A leucine on a helix of the target, an OmpR/PhoB-type domain-containing protein from the Erythrobacter/Porphyrobacter group, lay at the centre of the site occupied by an 88-residue minibinder. Alanines and valines surrounded it, with charged residues close by. All structures and binding effects described here were inferred by computation, not observed in experiments.

Target sequence: MNAVLHPDHFSACDVTGPRFREAGDVTLDLFHRDGRVDDRWLGLHPREFALLWRLAQQPGALLTEAQLLAEAWGLPSDTICQSVAACVLRIGVKLDAVGLASLIGTHAEGGYVLVVPAPTDLSGGAGAAGAG

Starting binder sequence: GLEEKREFLRRAFYEMAKSPDNYGFLYQYDPERGRYVPATEEQQEREIDLVARFAARQGITLEELAEIYAEAAGPDHLEDYRRRARAQ

A model of the two together, with the target as the first chain:
Amino acid sequence: MNAVLHPDHFSACDVTGPRFREAGDVTLDLFHRDGRVDDRWLGLHPREFALLWRLAQQPGALLTEAQLLAEAWGLPSDTICQSVAACVLRIGVKLDAVGLASLIGTHAEGGYVLVVPAPTDLSGGAGAAGAG
Amino acid sequence: GLEEKREFLRRAFYEMAKSPDNYGFLYQYDPERGRYVPATEEQQEREIDLVARFAARQGITLEELAEIYAEAAGPDHLEDYRRRARAQ
């Protein structure tokens, strides 16, 4: 098992898009492959960065485990040696250190979502963004 | 709701504990060498503490977490979390 952990999919695509992406109060930086809150780096593992990067591409969108395996990590949907749930947990531990533990939500129907920090339209509409 | 979130967290902790190449527990990035190396005992203790604090904030007690790790990875991990539960 090689300890080099850069996803091949992510590396192949990283030179053609924006350097920065916002995930709520986290600023993701493709050059550093990490996230920052204020002046503090989260210390994201490369797979953690790639997962959060993909979720932040469509804030509020529910993405399945299979989508994240394929689109964040370039892995087949039947991959058993890598766990999206475990990765989400590890991101949560690092986000908890900066008070953002609820940034990634899970849904009863399955899947993961980047929870928008407030209603996207600022109108107070119920259920515009889920906390689950 | 809240019970679904607790069930997800329990499953996620189980899957994290079951993976023998868990990056944040078994391996740490070494910037001087440009690769992951086996975690030191100090790095493992720090990781356990961070995971335990996060779990507690989510309503998962240290005893519940220890039981999850014992089921997934064996009783050796249980001892570390039970020691921390007694110290709190």

Initially, the binder's Ala12, Phe13 and Met16 in helix 1 and Phe54 in helix 2 converged on this leucine, Leu89. Each mutant was made from, and compared with, the best design at that point, termed the reference.

## Asp21→Gly

As a result of Asp21→Gly, in a binder loop, predicted affinity decreased. Asp21 had made no persistent contact with the target, yet the mutant could not be placed reliably. The contacts offered no explanation, although glycine may have loosened the loop.

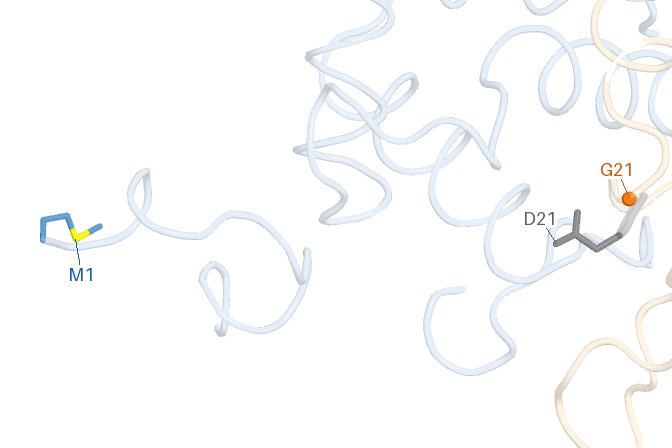
Asp21→Gly with target Met1, showing the old side chain in gray, the new in orange and the target in blue. Throughout, dashed lines are the polar contacts of just the one model drawn; the text goes by what most predictions agree on, which may be fewer bonds.

## Val51→Thr

With Val51→Thr swapped into helix 2, the design became a stronger predicted binder and the new reference. Valine had only grazed target Val93, whereas threonine, similarly branched but more polar, rested against it. The closer fit may have supplied the gain.

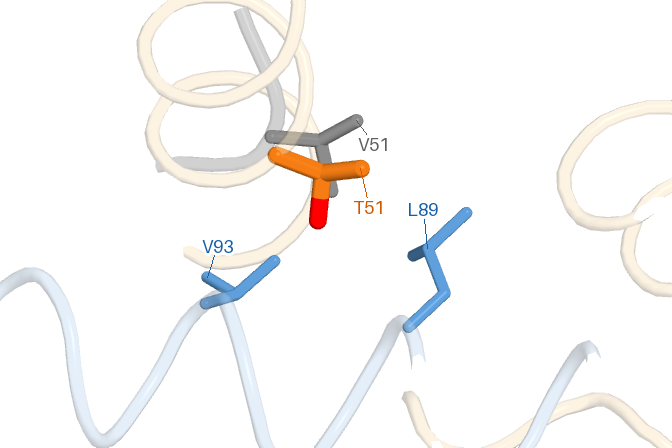
Val51→Thr with target Leu89 and Val93.

## Asp76→Glu

When Asp76→Glu was made in helix 4, computed binding stayed about level, and the reference was kept. Neither acidic side chain engaged the target.

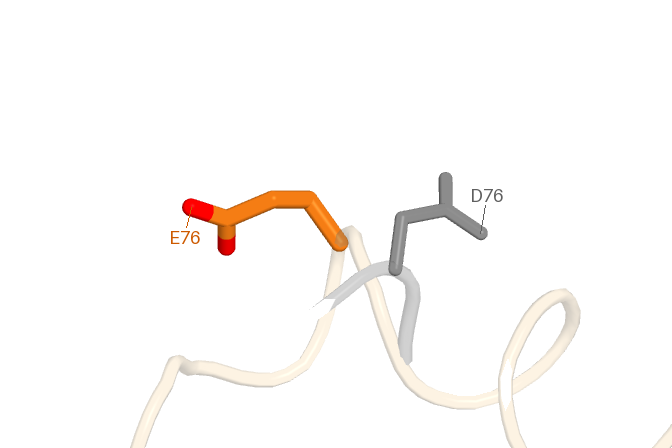
Asp76→Glu, with the old binder overlaid on the new pose and no target residue within range.

## Phe54→Arg

The helix 2 mutant Phe54→Arg had far lower predicted affinity than the reference. The ring had covered target Gly92, Val93 and Asp96, and without it no dependable pose emerged. Glycine leaves a shallow space on a helix, which probably suited a flat ring better than a flexible, charged chain, even with an aspartate nearby.

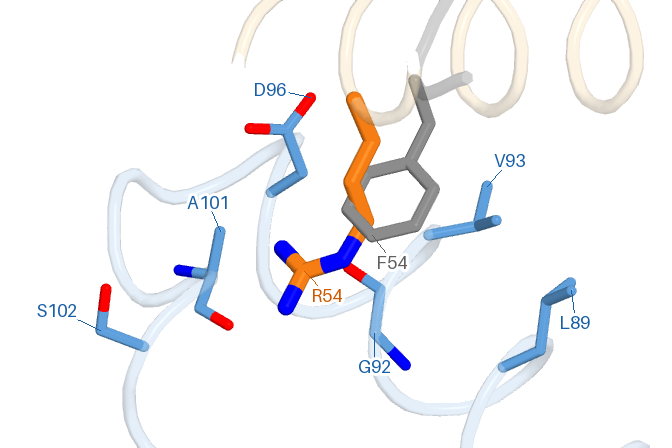
Phe54→Arg overlaid on the earlier pose, with target Leu89, Gly92, Val93 and Asp96.

## Phe8→Leu

Modelling indicated that Phe8→Leu, in helix 1, weakened the interface. Phe8 had nestled among target Ala85, Val88, Thr106 and Tyr112, while leucine held none of them. The binder shifted, and its Ala12 left target Ala85, suggesting that the larger ring helped to seat the helix.

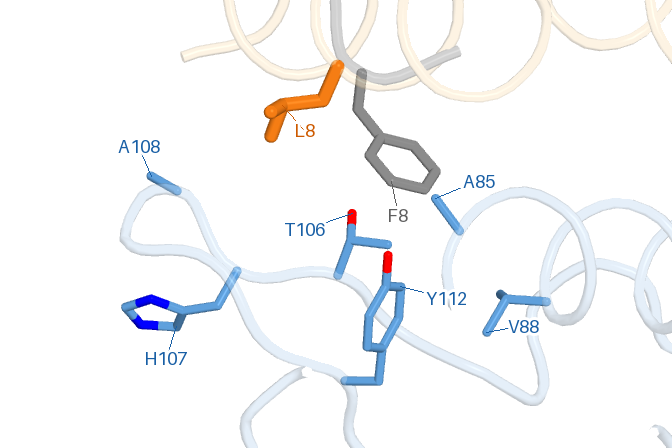
Phe8→Leu with target Ala85, Val88, Thr106 and Tyr112.

## Asn22→Gly

Predicted affinity fell as a result of the loop mutation Asn22→Gly. Asparagine had hydrogen-bonded to the target backbone at Ser83 and leaned on Ala86; glycine did neither. The pose moved, bringing binder Tyr23 against target His45, Arg47 and Arg90, but this apparently did not compensate.

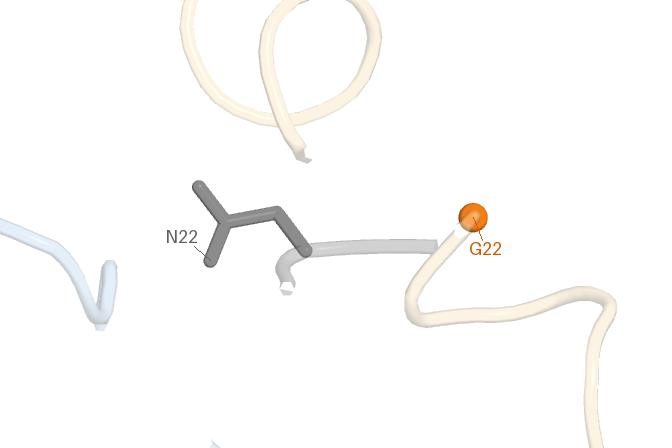
Asn22→Gly, with the old binder overlaid on the new pose and no target residue near enough to draw.

## Arg57→Asn

Introducing Arg57→Asn into helix 2 left a weaker predicted binder. Arg57 had formed a salt bridge with target Asp96, and the mutant's placement was uncertain. Short, neutral asparagine presumably lacked both the reach and the charge for that pairing.

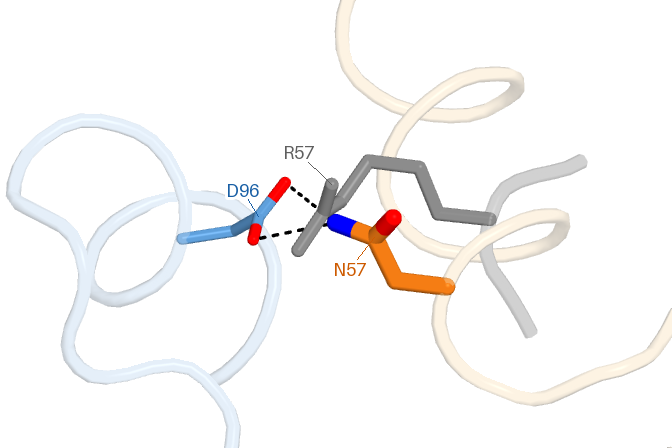
Arg57→Asn with target Asp96.

## Phe13→Met + Asn22→Tyr

When Phe13→Met + Asn22→Tyr was made, modelled binding went down. In helix 1, methionine preserved the contact with target Leu89. In the loop, tyrosine still met target Ala86 and also reached Arg90, but bonded to the backbone of Cys87 instead of Ser83. These plausible contacts did not explain the decline, and neither mutation could be blamed alone.

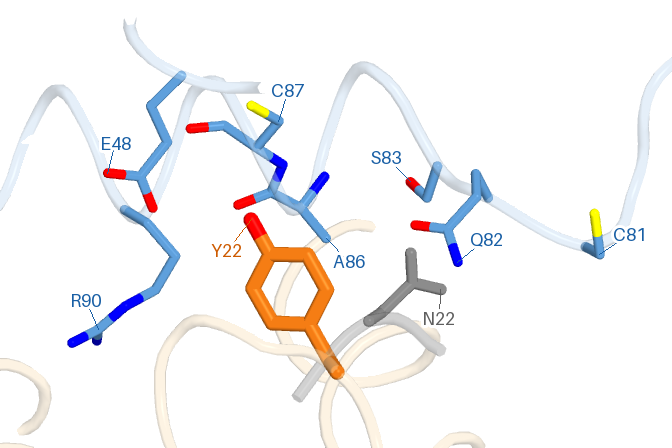
Asn22→Tyr with target Ser83, Ala86, Cys87 and Arg90.

## Glu15→Pro + Tyr27→Phe

For the mutant Glu15→Pro + Tyr27→Phe, computed affinity was below that of the reference. Proline gave up Glu15's hydrogen bond to target Ser83, while position 27 in strand 1, previously free of the target, merely brushed its His45. The displaced binder gained contacts, including a salt bridge from its Glu47 to target Lys94, but its Phe8 lost target Ala85, Val88 and Tyr112. Proline may have distorted helix 1, although its effect was not isolated.

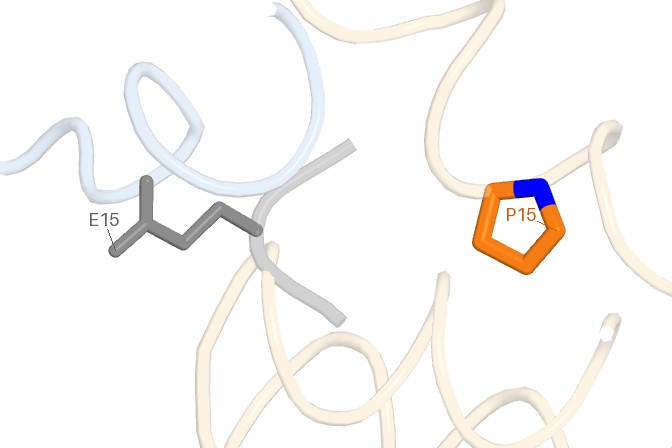
Glu15→Pro, with the old binder superposed on the new pose and no target residue within range.

## Ser19→Asn + Tyr23→Gly

According to the model, the loop pair Ser19→Asn + Tyr23→Gly greatly strengthened the interface, and both mutations were carried forward. Ser19 had scarcely reached target Cys81, whereas the longer asparagine hydrogen-bonded to its backbone. Tyr23 had lacked a stable partner, and Gly23 lightly touched target Arg90. Elsewhere, binder Phe8 gained target Leu89, binder Tyr29 met target His45, and binder Tyr36 hydrogen-bonded to target Arg90. A reshaped loop may have let the surfaces settle together, but the credit belonged to the pair.

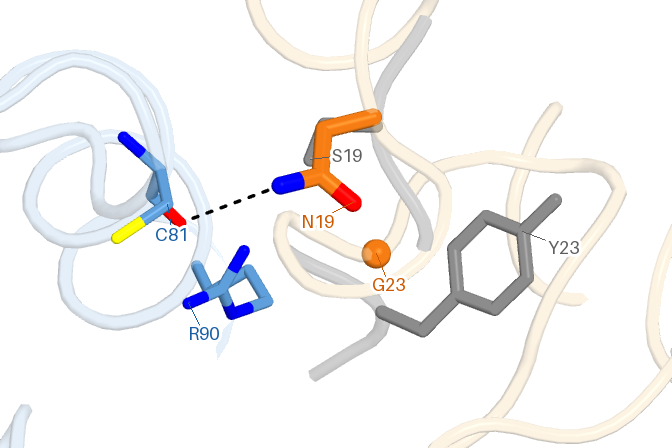
Ser19→Asn + Tyr23→Gly with target Cys81 and Arg90.

## Lys5→Met

As a result of Lys5→Met, in helix 1, predicted affinity increased, and this mutant became the reference. Both side chains only skimmed target Thr106, so the benefit was probably indirect. Binder Leu9 now lay against target Leu89, and binder Glu15 gained contact with target Gln82 and a hydrogen bond to the Val84 backbone. In exchange, hydrogen bonds were lost from binder Glu15 and Asn22 to target Ser83, and from binder Asn19 to target Cys81.

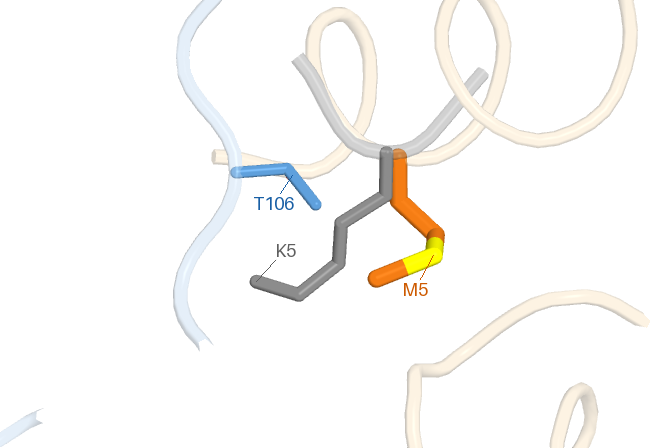
Lys5→Met with target Thr106.

## Arg53→Glu

With Arg53→Glu in helix 2, the design ended up a much weaker predicted binder. Arginine had made only glancing contact with target Asp96, but glutamate placed a second negative charge beside it. Because charges act at a distance, the reversal plausibly turned attraction into repulsion.

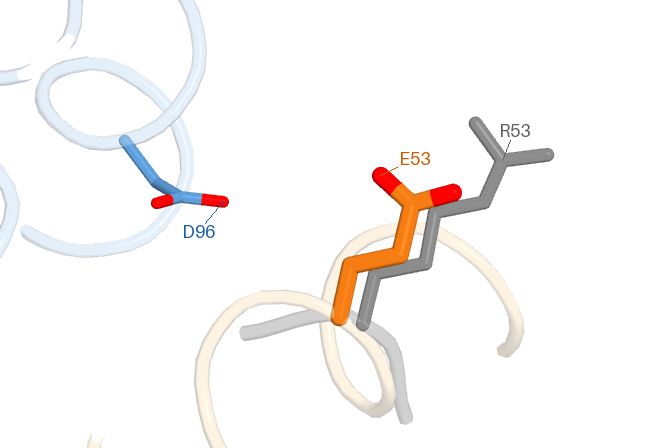
Arg53→Glu with target Asp96.

## Glu15→Val + Tyr36→His

Once Glu15→Val + Tyr36→His was made, computed binding dropped sharply. Despite lying near the target's like-charged Glu65, binder Glu15 had hydrogen-bonded to the target backbone from Ser83 to Ala86, at the start of a helix, where free amide groups typically welcome a carboxylate. Valine merely rested on Ser83 and Ala86. In strand 2, His36 kept the contact with target His45 but lost tyrosine's bond to Arg90, and binder Met16 also left target Leu89. Either mutation could have contributed.

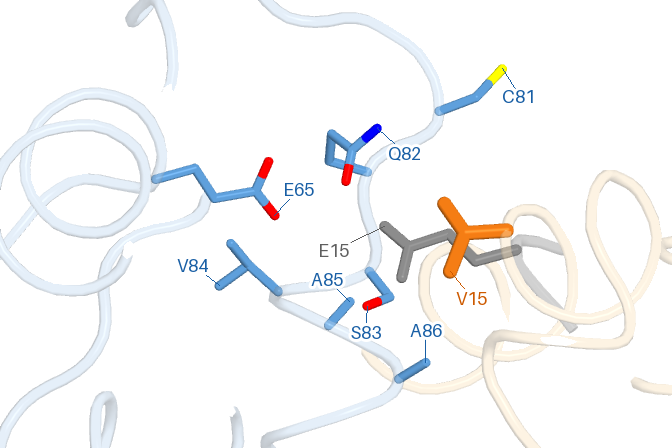
Glu15→Val with target Glu65 and the stretch from Cys81 to Ala86.

## Ala12→Arg

The helix 1 mutant Ala12→Arg showed a large decrease in predicted affinity relative to the reference. Alanine had fitted against target Ala85 and Leu89. Arginine found no lasting partner and the binder adopted a different pose, most likely because the space could not accept so long a side chain.

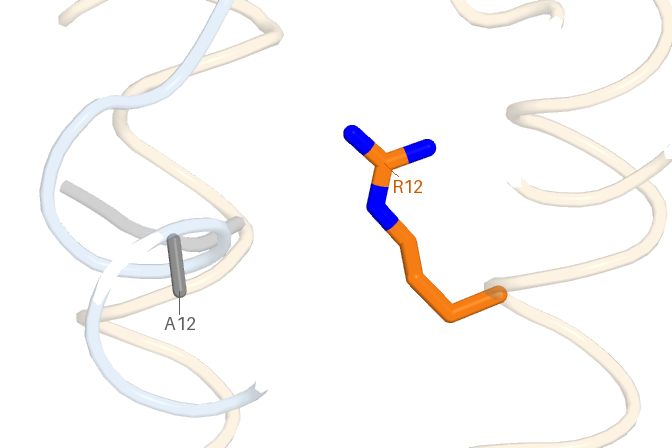
Ala12→Arg, with the old binder overlaid on the new pose and no target residue close enough to show.

## Asn22→Glu + Arg53→Glu

The model indicated that Asn22→Glu + Arg53→Glu severely weakened the interface. Asn22 had by now bonded to the target backbone at Gln82 and touched Ser83 and Ala86; glutamate only leaned on Gln82. Binder Glu15 also lost its contact with target Gln82 and its bonds to Val84 and Ala85. Glu53 lacked arginine's light contact with target Asp96. Since Arg53→Glu had been very damaging alone, the share due to Asn22→Glu remained unclear.

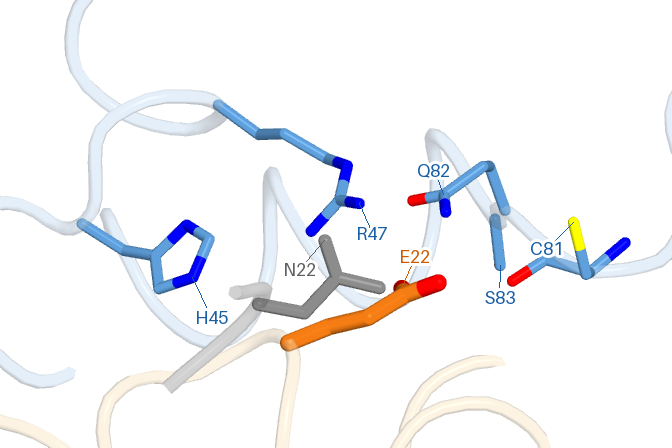
Asn22→Glu, with the old binder overlaid on the new pose, beside target His45, Arg47, Cys81, Gln82 and Ser83.

## Phe8→Leu revisited

Predicted affinity declined when Phe8→Leu was applied to the updated reference. This time leucine retained target Ala85, Val88, Thr106 and Tyr112, but did not reach Leu89. Binder Arg11 and Met16 lost target Ala85 and Leu89, respectively, while binder Glu4 and Ala12 gained target Thr106 and Ala86. In both backgrounds, hydrophobicity without the ring's size seemed insufficient.

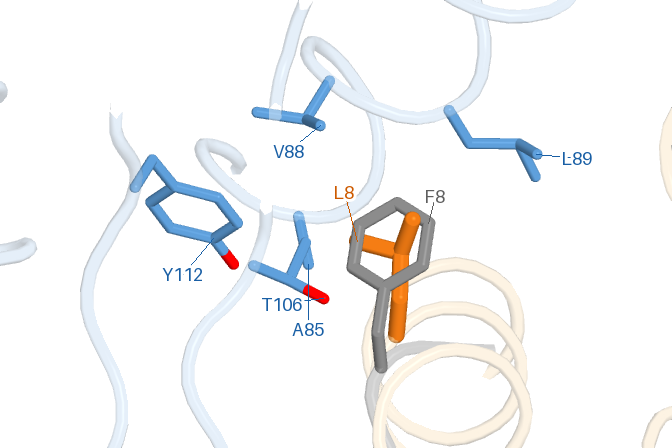
Phe8→Leu with target Ala85, Val88, Leu89, Thr106 and Tyr112.

## Tyr14→Phe

With Tyr14→Phe swapped into helix 1, the design was expected to bind much like the reference, which was retained. Neither ring held on to the target, and a new hydrogen bond from binder Glu4 to the backbone of target Ala108 brought no evident benefit.

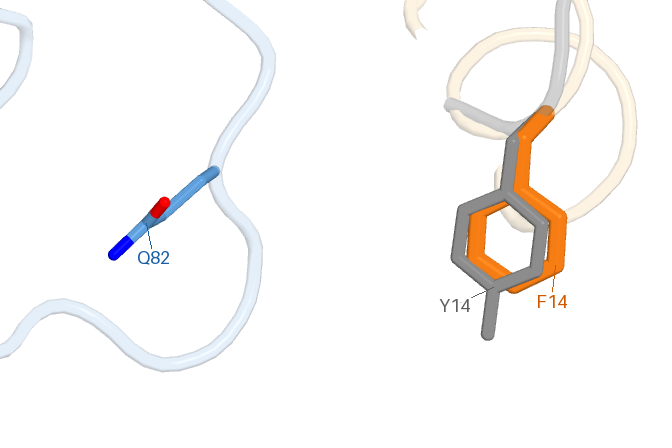
Tyr14→Phe with target Gln82.

## Thr51→Ser

When Thr51→Ser was made in helix 2, modelled binding fell steeply. In this reference, threonine had lightly touched target Leu89 and Val93; serine grazed only Val93. Binder Leu9 and Glu15 also lost their contacts with target Leu89 and Gln82, respectively. Together with the valine result, this suggested that both the methyl and the hydroxyl mattered, although such faint contacts hardly explained the size of the loss.

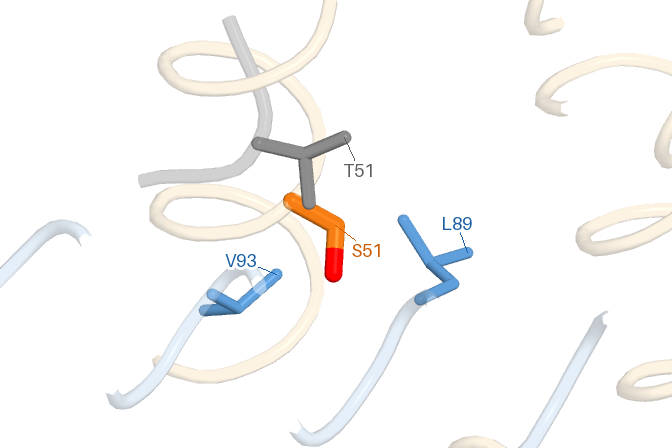
Thr51→Ser with target Leu89 and Val93.

## Phe13→Gly

For the helix 1 mutant Phe13→Gly, predicted affinity lay far below the reference. The ring's contact with target Leu89 vanished and the binder slid, its Glu15 losing contacts with target Ser83, Val84 and Ala85. Binder Asn22 and Thr51 engaged target Cys81 and Leu89, respectively, but glycine probably cost both hydrophobic packing and helix stability.

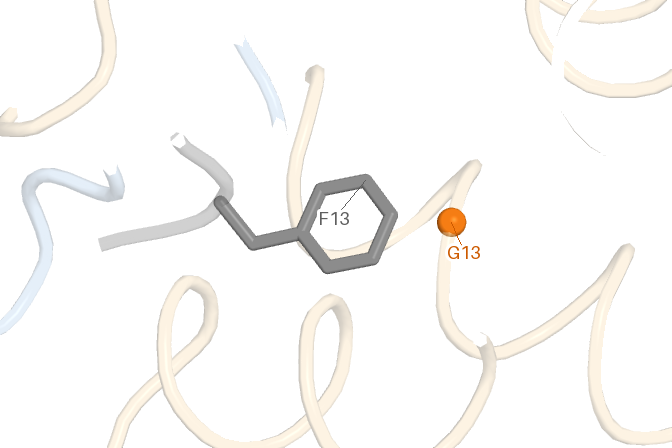
Phe13→Gly, with the old binder superposed on the new pose and no target residue within range.

## The final design and the target's preferences

The best design carried Lys5→Met + Ser19→Asn + Tyr23→Gly + Val51→Thr. It was predicted to bind far better than the starting design, with a confidently modelled interface.

Final binder sequence: GLEEMREFLRRAFYEMAKNPDNGGFLYQYDPERGRYVPATEEQQEREIDLTARFAARQGITLEELAEIYAEAAGPDHLEDYRRRARAQ

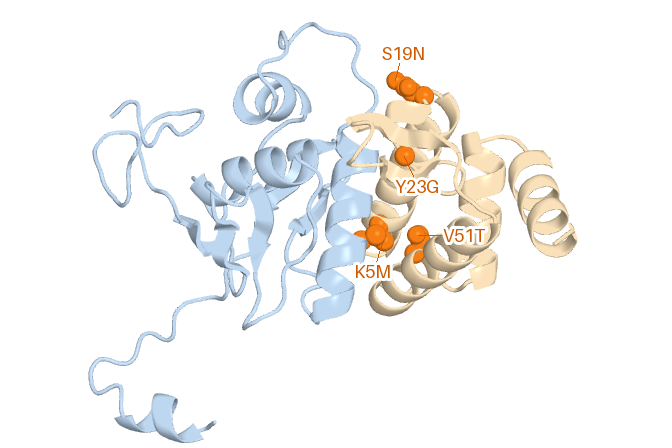
The final complex, with the target in pale blue, the binder in pale orange and the side chains that differ from the start as orange spheres.

The predictions favored a close hydrophobic fit around target Leu89. On the binder, this meant aromatic rings at positions 8 and 54, a small alanine at 12, a bulky nonpolar residue at 13 and threonine at 51, with Leu9 and Met16 completing the cluster.

At the edges, they favored matched polar groups: binder Glu15 and Asn22 toward the target backbone from Gln82 to Ala86, binder Tyr36 toward target Arg90, and binder Arg53 and Arg57 near target Asp96. Support for Glu15 and Tyr36 came only from double mutants, as did that for the binder's Asn19 and Gly23, while its Met5 appeared to help indirectly.

The predictions disfavored an acidic side chain near target Asp96, arginine at binder positions 12 or 54, smaller side chains at 8, 51 or 57, and glycine at 13, 21 or 22. Conservative mutations at binder positions 14 and 76, which made no lasting target contact, changed little.